# A nanobody against an acidic helical surface

A surface built mostly from helices gives a binder few pockets to fill. The site considered here adds a second difficulty: greasy side chains sit among several acidic ones. A binder must cover the former without leaving the latter poorly matched, since an acid facing a hydrophobic or negatively charged partner is costly. The target was a DUF2508 domain-containing protein from Kurthia, and the binder was a nanobody, a single antibody domain that makes contact mainly through three loops, CDR1, CDR2 and CDR3.

Structures and outcomes alike were computed, not measured: a change in binding here means a change in how a structure prediction model rated the variant's interface. Whether any of these designs binds in reality is unknown.

Target sequence: MLEKFKVEDAQKAQWLYDSAEDTLAEIQTFLKAGHYAAAEIATEELHDNINQIRMLSKAKKDHDRLVRLAKSLKDKNIQAEVISCTSTHSI

Starting nanobody: QVQLQESGGGLVQAGGSLRLSCAASGSVSGIHSVGWYRQAPGKQRELVAVINSRGIYYADSVKGRFTISRDNAKNTVYLQMDSLRPEDTAVYYCNAFLRYSGGEQYWGQGTQVTVSS

Backbone model:
């Protein structure tokens, strides 16, 4: 769970997962009972839950990409400083 | 254990209104969804309305006349029944799915609604 989502999103992601499991069980119950329109309403809730989970996962992926970019820029800046320092030794 | 208690049934003339309540008590961690069912003598139990966090369903026979709503602070769901007809006469039951239970359901004991012509 935590590896797939930002730390601040972990509790919300867990709530969405638990809600999805409850909704899946509800859909199964309605289908077995022949309440197909009620089952259809429950599938709309499941769709929304999964969409929200997907959006939280995307936010984590975007965040990790920015962190990697920032690290790469710091590494290049350190190398550039070393090169610049060497250049300023010539009289 | 969770218990559901229905109230608000009774005798009313055609065209009248009633408001049913379904109150949950006991070790309740939260209600995921609630449905109202009804059963007239000699008929199968039928689904009337359902409310969950994202939407509401109404059976065609009651759409536009009945309104389902919930008060999460009171763990109570209501069924406002307007423009009542003799064919709405039935025992009305509430059914709840509980959160974090993997689909656990609870039923009330029912409340009689009688609509006279």
């Amino acid at each position: 769970m935590l590896e797939k989502f930002k730390v601040e999103d972990a509790q919300k992601a867990q709530w969405l997962y638990d809600s999805a499991e409850d909704t899946l069980a509800e859909i199964q119950t309605f289908l077995k009972a022949g309440h197909y329109a009620a089952a259809e309403i429950a599938t709309e809730e499941l769709h929304d839950n999964i969409n929200q989970i997907r959006m939280l996962s995307k936010a984590k992926k975007d965040h990790d990409r920015l962190v990697r970019l920032a690290k790469s820029l710091k590494d290049k800046n350190i190398q550039a400083e070393v090169i610049s320092c060497t250049s300023t030794h010539s009289i | 254990q969770v218990q559901l208690q229905e109230s608000g049934g009774g005798l009313v003339q055609a065209g009248g209104s009633l408001r049913l309540s379904c109150a949950a008590s006991g070790s309740v961690s939260g209600i995921h969804s609630v449905g109202w069912y009804r059963q007239a003598p000699g008929k199968q139990r039928e689904l009337v309305a359902v409310i969950n966090s994202r939407g509401i369903y109404y059976a065609d026979s009651v759409k536009g006349r009945f309104t389902i709503s919930r008060d999460n602070a009171k763990n109570t769901v209501y069924l406002q029944m307007d423009s009542l007809r003799p064919e709405d006469t039935a025992v009305y039951y509430c059914n709840a799915f509980l959160r974090y239970s993997g689909g656990e359901q609870y039923w009330g004991q029912g409340t009689q609604v009688t609509v006279s012509s």

Residues are numbered sequentially along each chain. On the target, W15, F30 and I41 supply much of the greasy surface, while D18, D22, E26 and E45 supply negative charge. The model could not place the starting nanobody confidently, so its contacts could not be read. Each round below altered the incumbent, the best design so far.

## The CDR3 loop: positions 100 and 97

The first round made the change Y to V at position 100, in CDR3. Computed binding went down, and the incumbent stayed. Valine is smaller than tyrosine and lacks both its ring and its hydroxyl. Neither version was placed confidently, however, so no contact could be held responsible.

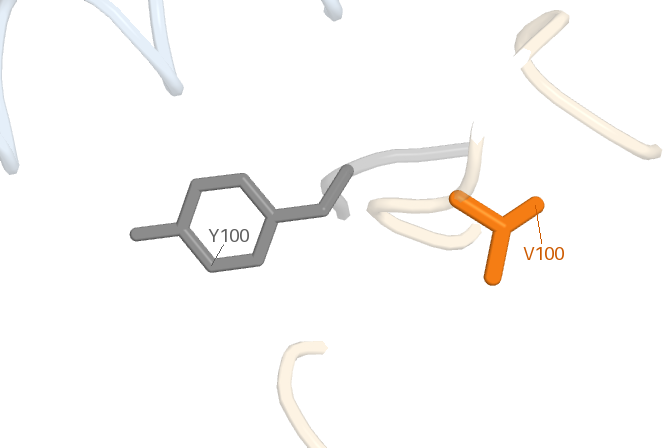
Close-up of Y to V at position 100, with the old side chain in gray and the new one in orange; no target residue (blue) is close enough to be drawn. Here and below, any dashes link polar atoms that lie close in one sampled model; the text counts only contacts that most of the models share.

The next round turned to another aromatic residue of CDR3, with the change F to V at position 97. This variant underperformed the incumbent in silico and was set aside. The change removed an aromatic ring and left a small aliphatic group, but again neither pose was reliable enough to show what had been lost.

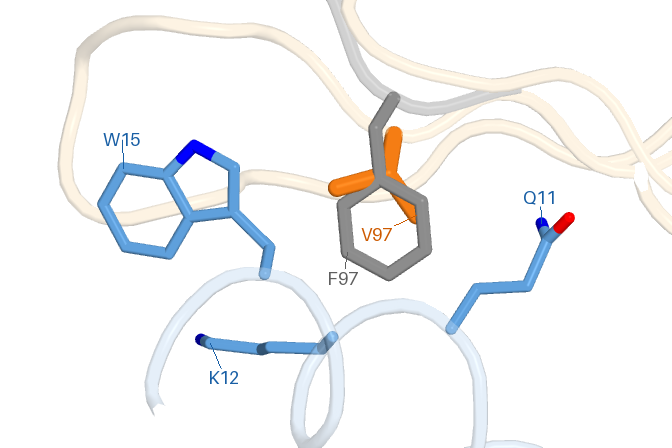
Close-up of F to V at position 97, with target residues Q11, K12 and W15.

Position 100 was then altered from Y to E. The change was predicted to be harmless, with computed binding about level, and the incumbent was kept. It exchanged an aromatic side chain for a negatively charged one. With no dependable pose on either side, the contacts could not say why this mattered so little.

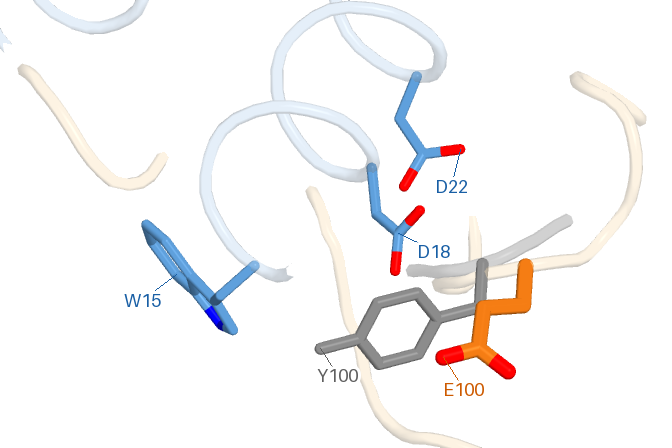
Close-up of Y to E at position 100, with target residues W15, D18 and D22.

## The CDR2 loop: position 52

The following round made the change N to Q at position 52, in CDR2. Computed binding went up, and the variant became the new incumbent. It also came with a readable pose: the binder's Q52 formed hydrogen bonds to the target's E26 and to the backbone of A38, and lay against I41. Asparagine and glutamine carry the same amide group, but glutamine is longer, and that extra reach may have helped. The comparison is limited, because N52 had no reliable contacts to set beside these.

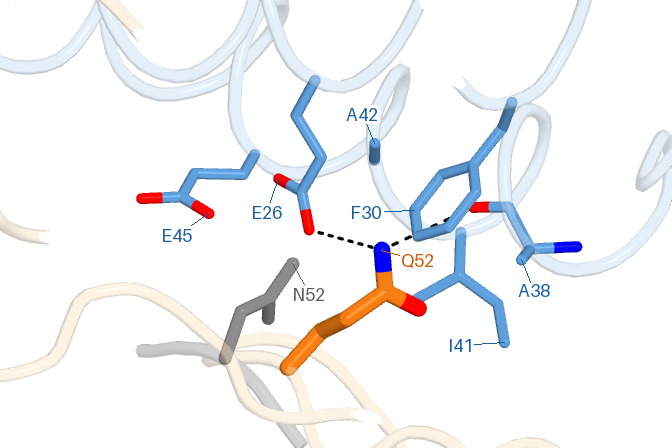
Close-up of N to Q at position 52, with target residues E26, F30, A38, I41, A42 and E45.

## CDR3 against the acidic helix: positions 97 and 100

With Q52 in place, position 97 was changed from F to K. The variant fell far below the incumbent in silico and was dropped. In the incumbent, F97 had rested against E26 and T29 of the target; with K97 the model no longer gave a reliable pose. Lysine could in principle have met the charge of E26, so the likelier inference is that this position needed the ring's broad, greasy surface, which the earlier valine also lacked.

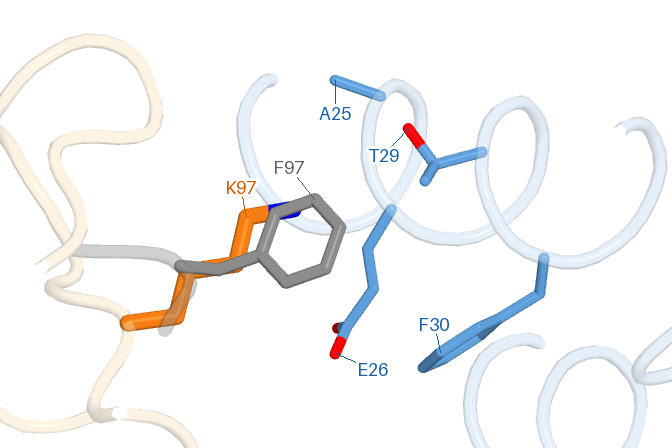
Close-up of F to K at position 97, with target residues A25, E26, T29 and F30.

Position 100 came next, with the change Y to I. It was predicted to be harmful, and the incumbent stayed. Y100 had lain against D18 while its backbone formed a hydrogen bond to D22. Neither contact could be confirmed for I100, whose placement was uncertain. A bulky, purely greasy side chain was probably a poor match for two neighboring acids, a reading that would also suit the earlier valine.

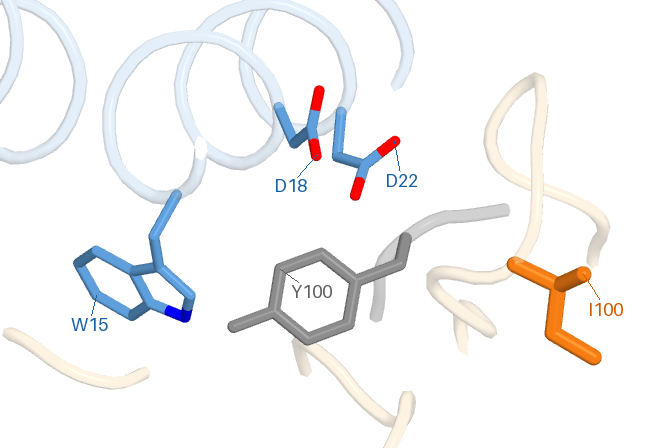
Close-up of Y to I at position 100, with target residues W15, D18 and D22.

## The center of CDR2: position 50

The next round replaced V with W at position 50. Computed binding went up by a large margin, and W50 was carried forward. V50 had touched only F30. W50 covered E26, F30, I41 and A42, and also formed a hydrogen bond to E26. Tryptophan is large and aromatic yet has a polar N–H group, which plausibly suited a patch where greasy residues adjoin an acid.

The surroundings shifted too. Q52 gave up its hydrogen bonds to E26 and the A38 backbone, gaining one to T23 and contact with E45. H32 lost a hydrogen bond to E26, and the backbone of R54 gained one to E45.

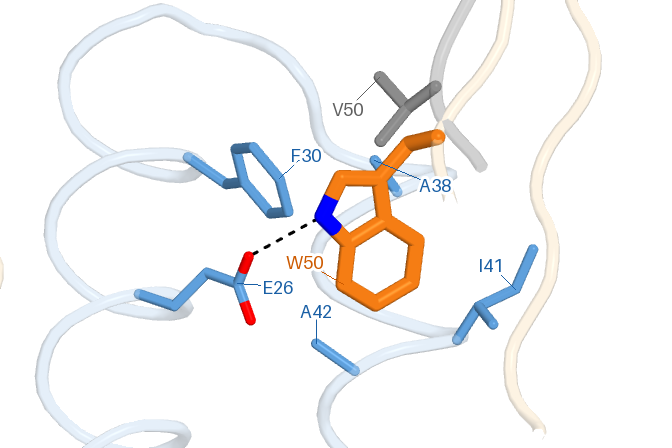
Close-up of V to W at position 50, with target residues E26, F30, A38, I41 and A42.

## CDR1 and the turn of CDR2: positions 32 and 54

In CDR1, position 32 was changed from H to R. The variant underperformed in silico, and H32 was retained. H32 had sat against S19 and D22 and formed a hydrogen bond to T23. R32 kept the bond to T23 and added salt bridges with E26 and E45, which might have looked like a gain on so acidic a surface. But W50 lost its contact with the side chains of E26, I41 and A42. The new charge pairs apparently did not repay that loss, perhaps because the larger arginine disturbed its surroundings.

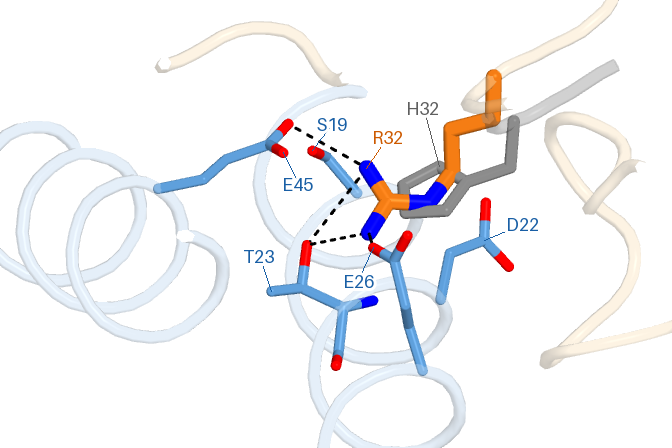
Close-up of H to R at position 32, with target residues S19, D22, T23, E26 and E45.

Position 54, in CDR2, was then changed from R to Y. Computed binding went down, so the arginine stayed. R54 had paired its positive charge with D48 of the target and formed a backbone hydrogen bond to E45; Y54 made no steady contact. W50 again withdrew from E26, I41 and A42, although Y100 gained contact with W15. The lost charge pairing offers a simple, if partial, explanation, since tyrosine is neutral.

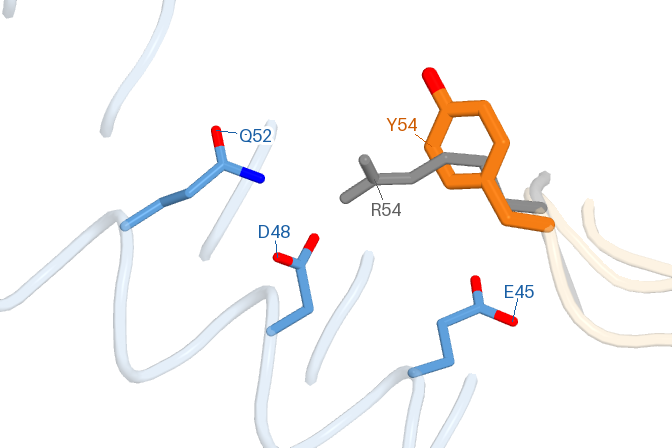
Close-up of R to Y at position 54, with target residues E45 and D48 and the binder's own Q52.

## The flanks of the interface: positions 99, 103 and 57

Back in CDR3, position 99 was changed from R to H. Computed binding held about level, and the incumbent was kept. R99 had lain against W15, while H99 covered W15, D18 and S19. Histidine's flat aromatic ring can sit against tryptophan, which may be why the exchange cost little. Nearby, F97 shifted its contact from T29 to A25.

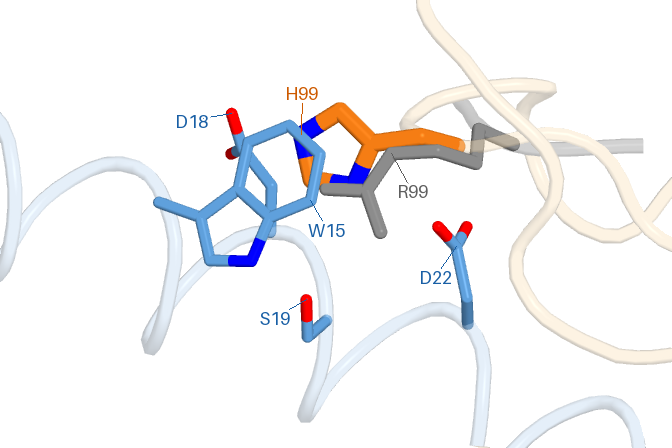
Close-up of R to H at position 99, with target residues W15, D18, S19 and D22.

Position 103, also in CDR3, was changed from G to D. The change was predicted to be harmful and was not kept. Both residues made only marginal contact with A25, so the contacts do not account for the drop. Adding negative charge near an acidic surface is one possible cause.

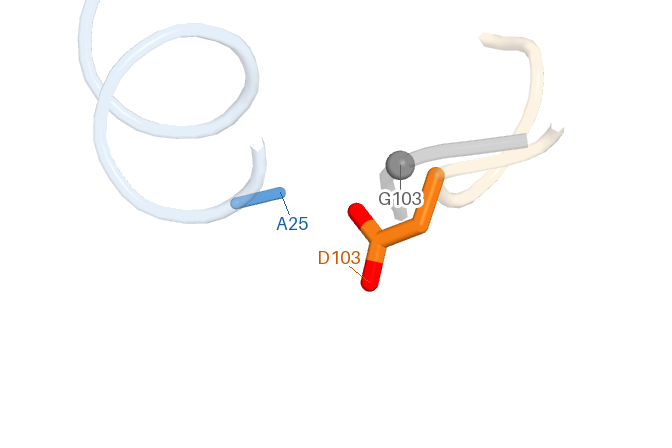
Close-up of G to D at position 103, with target residue A25.

At the edge of CDR2, position 57 was changed from Y to F. The result was nearly indistinguishable from the incumbent, which remained in place. Y57 and F57 covered the same three target residues, A37, A38 and I41. The two side chains differ only by a hydroxyl, so the ring appears to have done most of the work here.

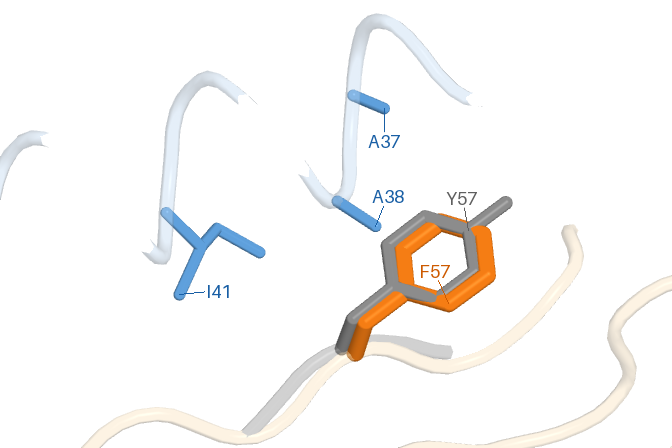
Close-up of Y to F at position 57, with target residues A37, A38 and I41.

## CDR3 beside D22: positions 100 and 99

Position 100 was now changed from Y to G. The variant outperformed the incumbent in silico and replaced it. The tyrosine's contact with D18 disappeared, but the backbone hydrogen bond from position 100 to D22 survived, and the backbones of S101 and G102 added their own to the same acid. Q52 also gained a hydrogen bond to E26. Removing the side chain may have given the loop room to bring its backbone up to D22, which would fit the poorer results with bulky valine and isoleucine.

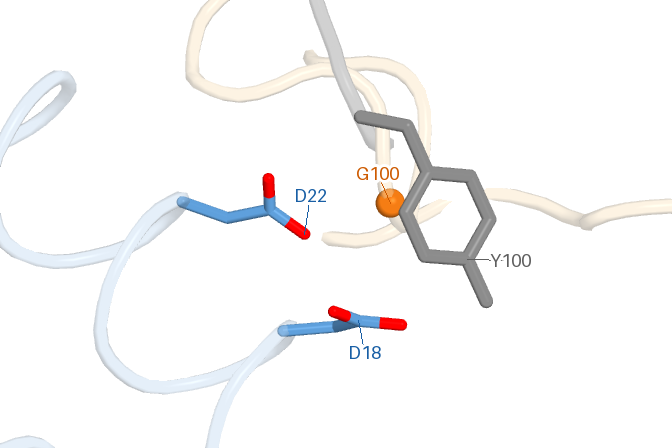
Close-up of Y to G at position 100, with target residues D18 and D22.

The change R to H at position 99 was then repeated on this new background. Once more it was predicted to be harmless, and the incumbent stayed. R99 now formed hydrogen bonds to S19 and to the backbone of W15, as well as lying against W15. H99 lost those bonds but spread over W15, D18 and S19. Q52 lost its hydrogen bond to E26. The ring's wider contact may have offset the missing bonds.

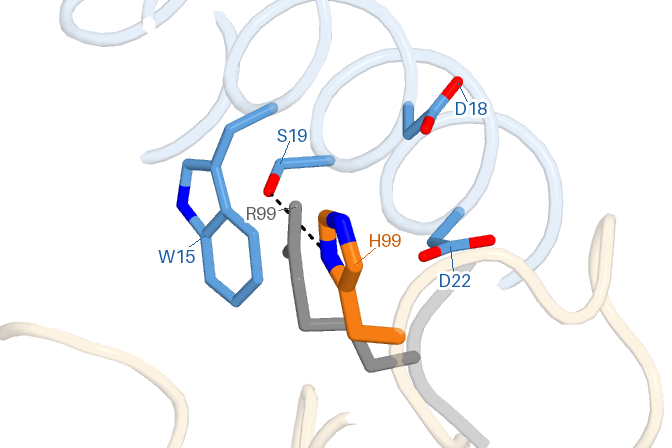
Close-up of R to H at position 99, with target residues W15, D18, S19 and D22.

Position 99 was next changed from R to I. Computed binding went down sharply, and the variant was discarded. I99 made only slight contact with W15 and D22, and hydrogen bonds from Q52 to E26 and from the S101 backbone to D22 were lost as well. Isoleucine has neither arginine's hydrogen-bonding groups nor histidine's ring, which probably left it with little to offer here.

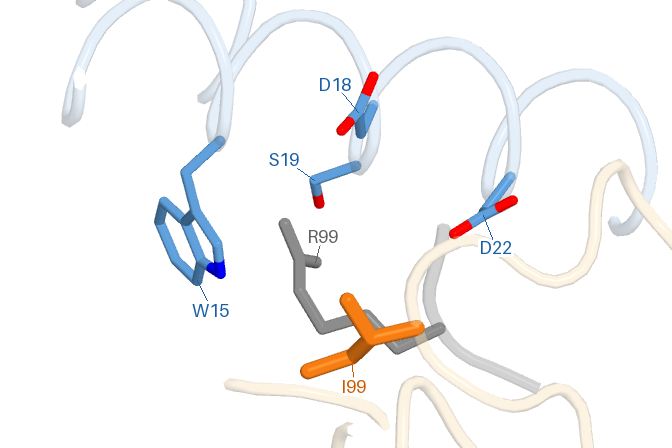
Close-up of R to I at position 99, with target residues W15, D18, S19 and D22.

## The CDR2 rim: position 56

The last change was I to D at position 56, in CDR2. It underperformed the incumbent in silico and was not adopted. Either residue only grazed I41, so the direct contact explains little. Around it, Q52 lost its hydrogen bonds to T23 and E26, and the backbone of R54 lost its bond to E45. A negative charge introduced close to greasy I41 and acidic E45 may have been unfavorable.

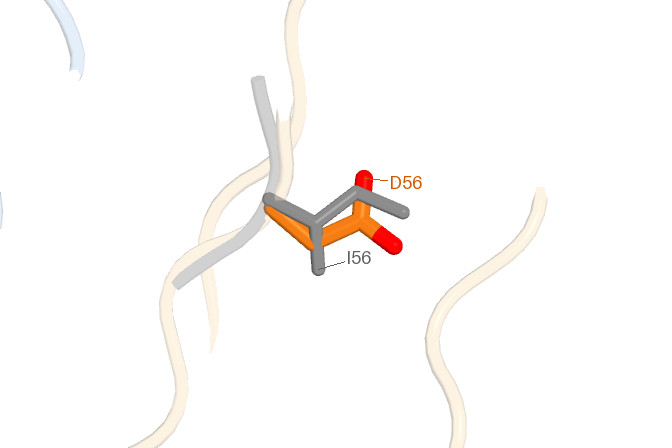
Close-up of I to D at position 56; no target residue is close enough to be drawn.

The best design overall therefore carried three changes from the start: N to Q at 52, V to W at 50 and Y to G at 100. Its computed binding was far above that of the starting nanobody, though its predicted interface was only moderately confident.

Final nanobody: QVQLQESGGGLVQAGGSLRLSCAASGSVSGIHSVGWYRQAPGKQRELVAWIQSRGIYYADSVKGRFTISRDNAKNTVYLQMDSLRPEDTAVYYCNAFLRGSGGEQYWGQGTQVTVSS

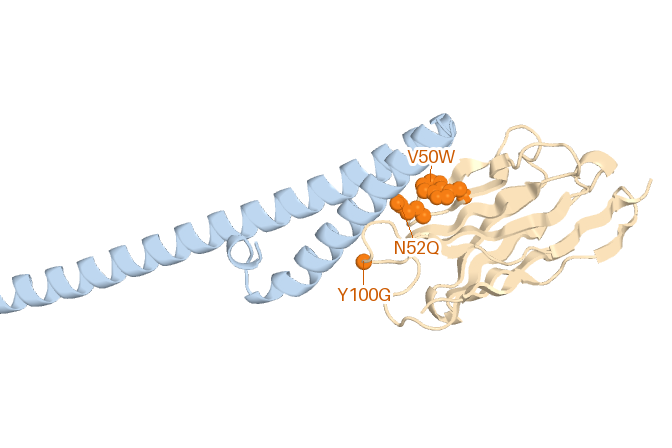
The whole final complex, with the target in pale blue, the binder in pale orange and the side chains that differ from the start as orange spheres.

## What this target wants from a binder

The predictions favored a broad aromatic core. Position 50 did best with tryptophan, which covered F30, I41 and A42 and formed a hydrogen bond to E26. Position 57 accepted either tyrosine or phenylalanine against A37, A38 and I41. Phenylalanine was the best residue tried at 97; valine and lysine both did worse, though the valine result came without a reliable pose.

Around that core, the predictions favored polar groups that could meet the acids. Glutamine suited position 52 better than asparagine, and arginine suited 54 better than tyrosine. Position 99 tolerated arginine or histidine but not isoleucine. More positive charge was not automatically better, as arginine at 32 showed.

Glycine was favored at position 100, where the neighboring backbone could engage D22. Bulky aliphatic residues there are best avoided, while glutamate's neutral result, obtained without a reliable pose, teaches little. Aspartate at 56 or 103 is also best avoided, although the contacts only weakly explain why.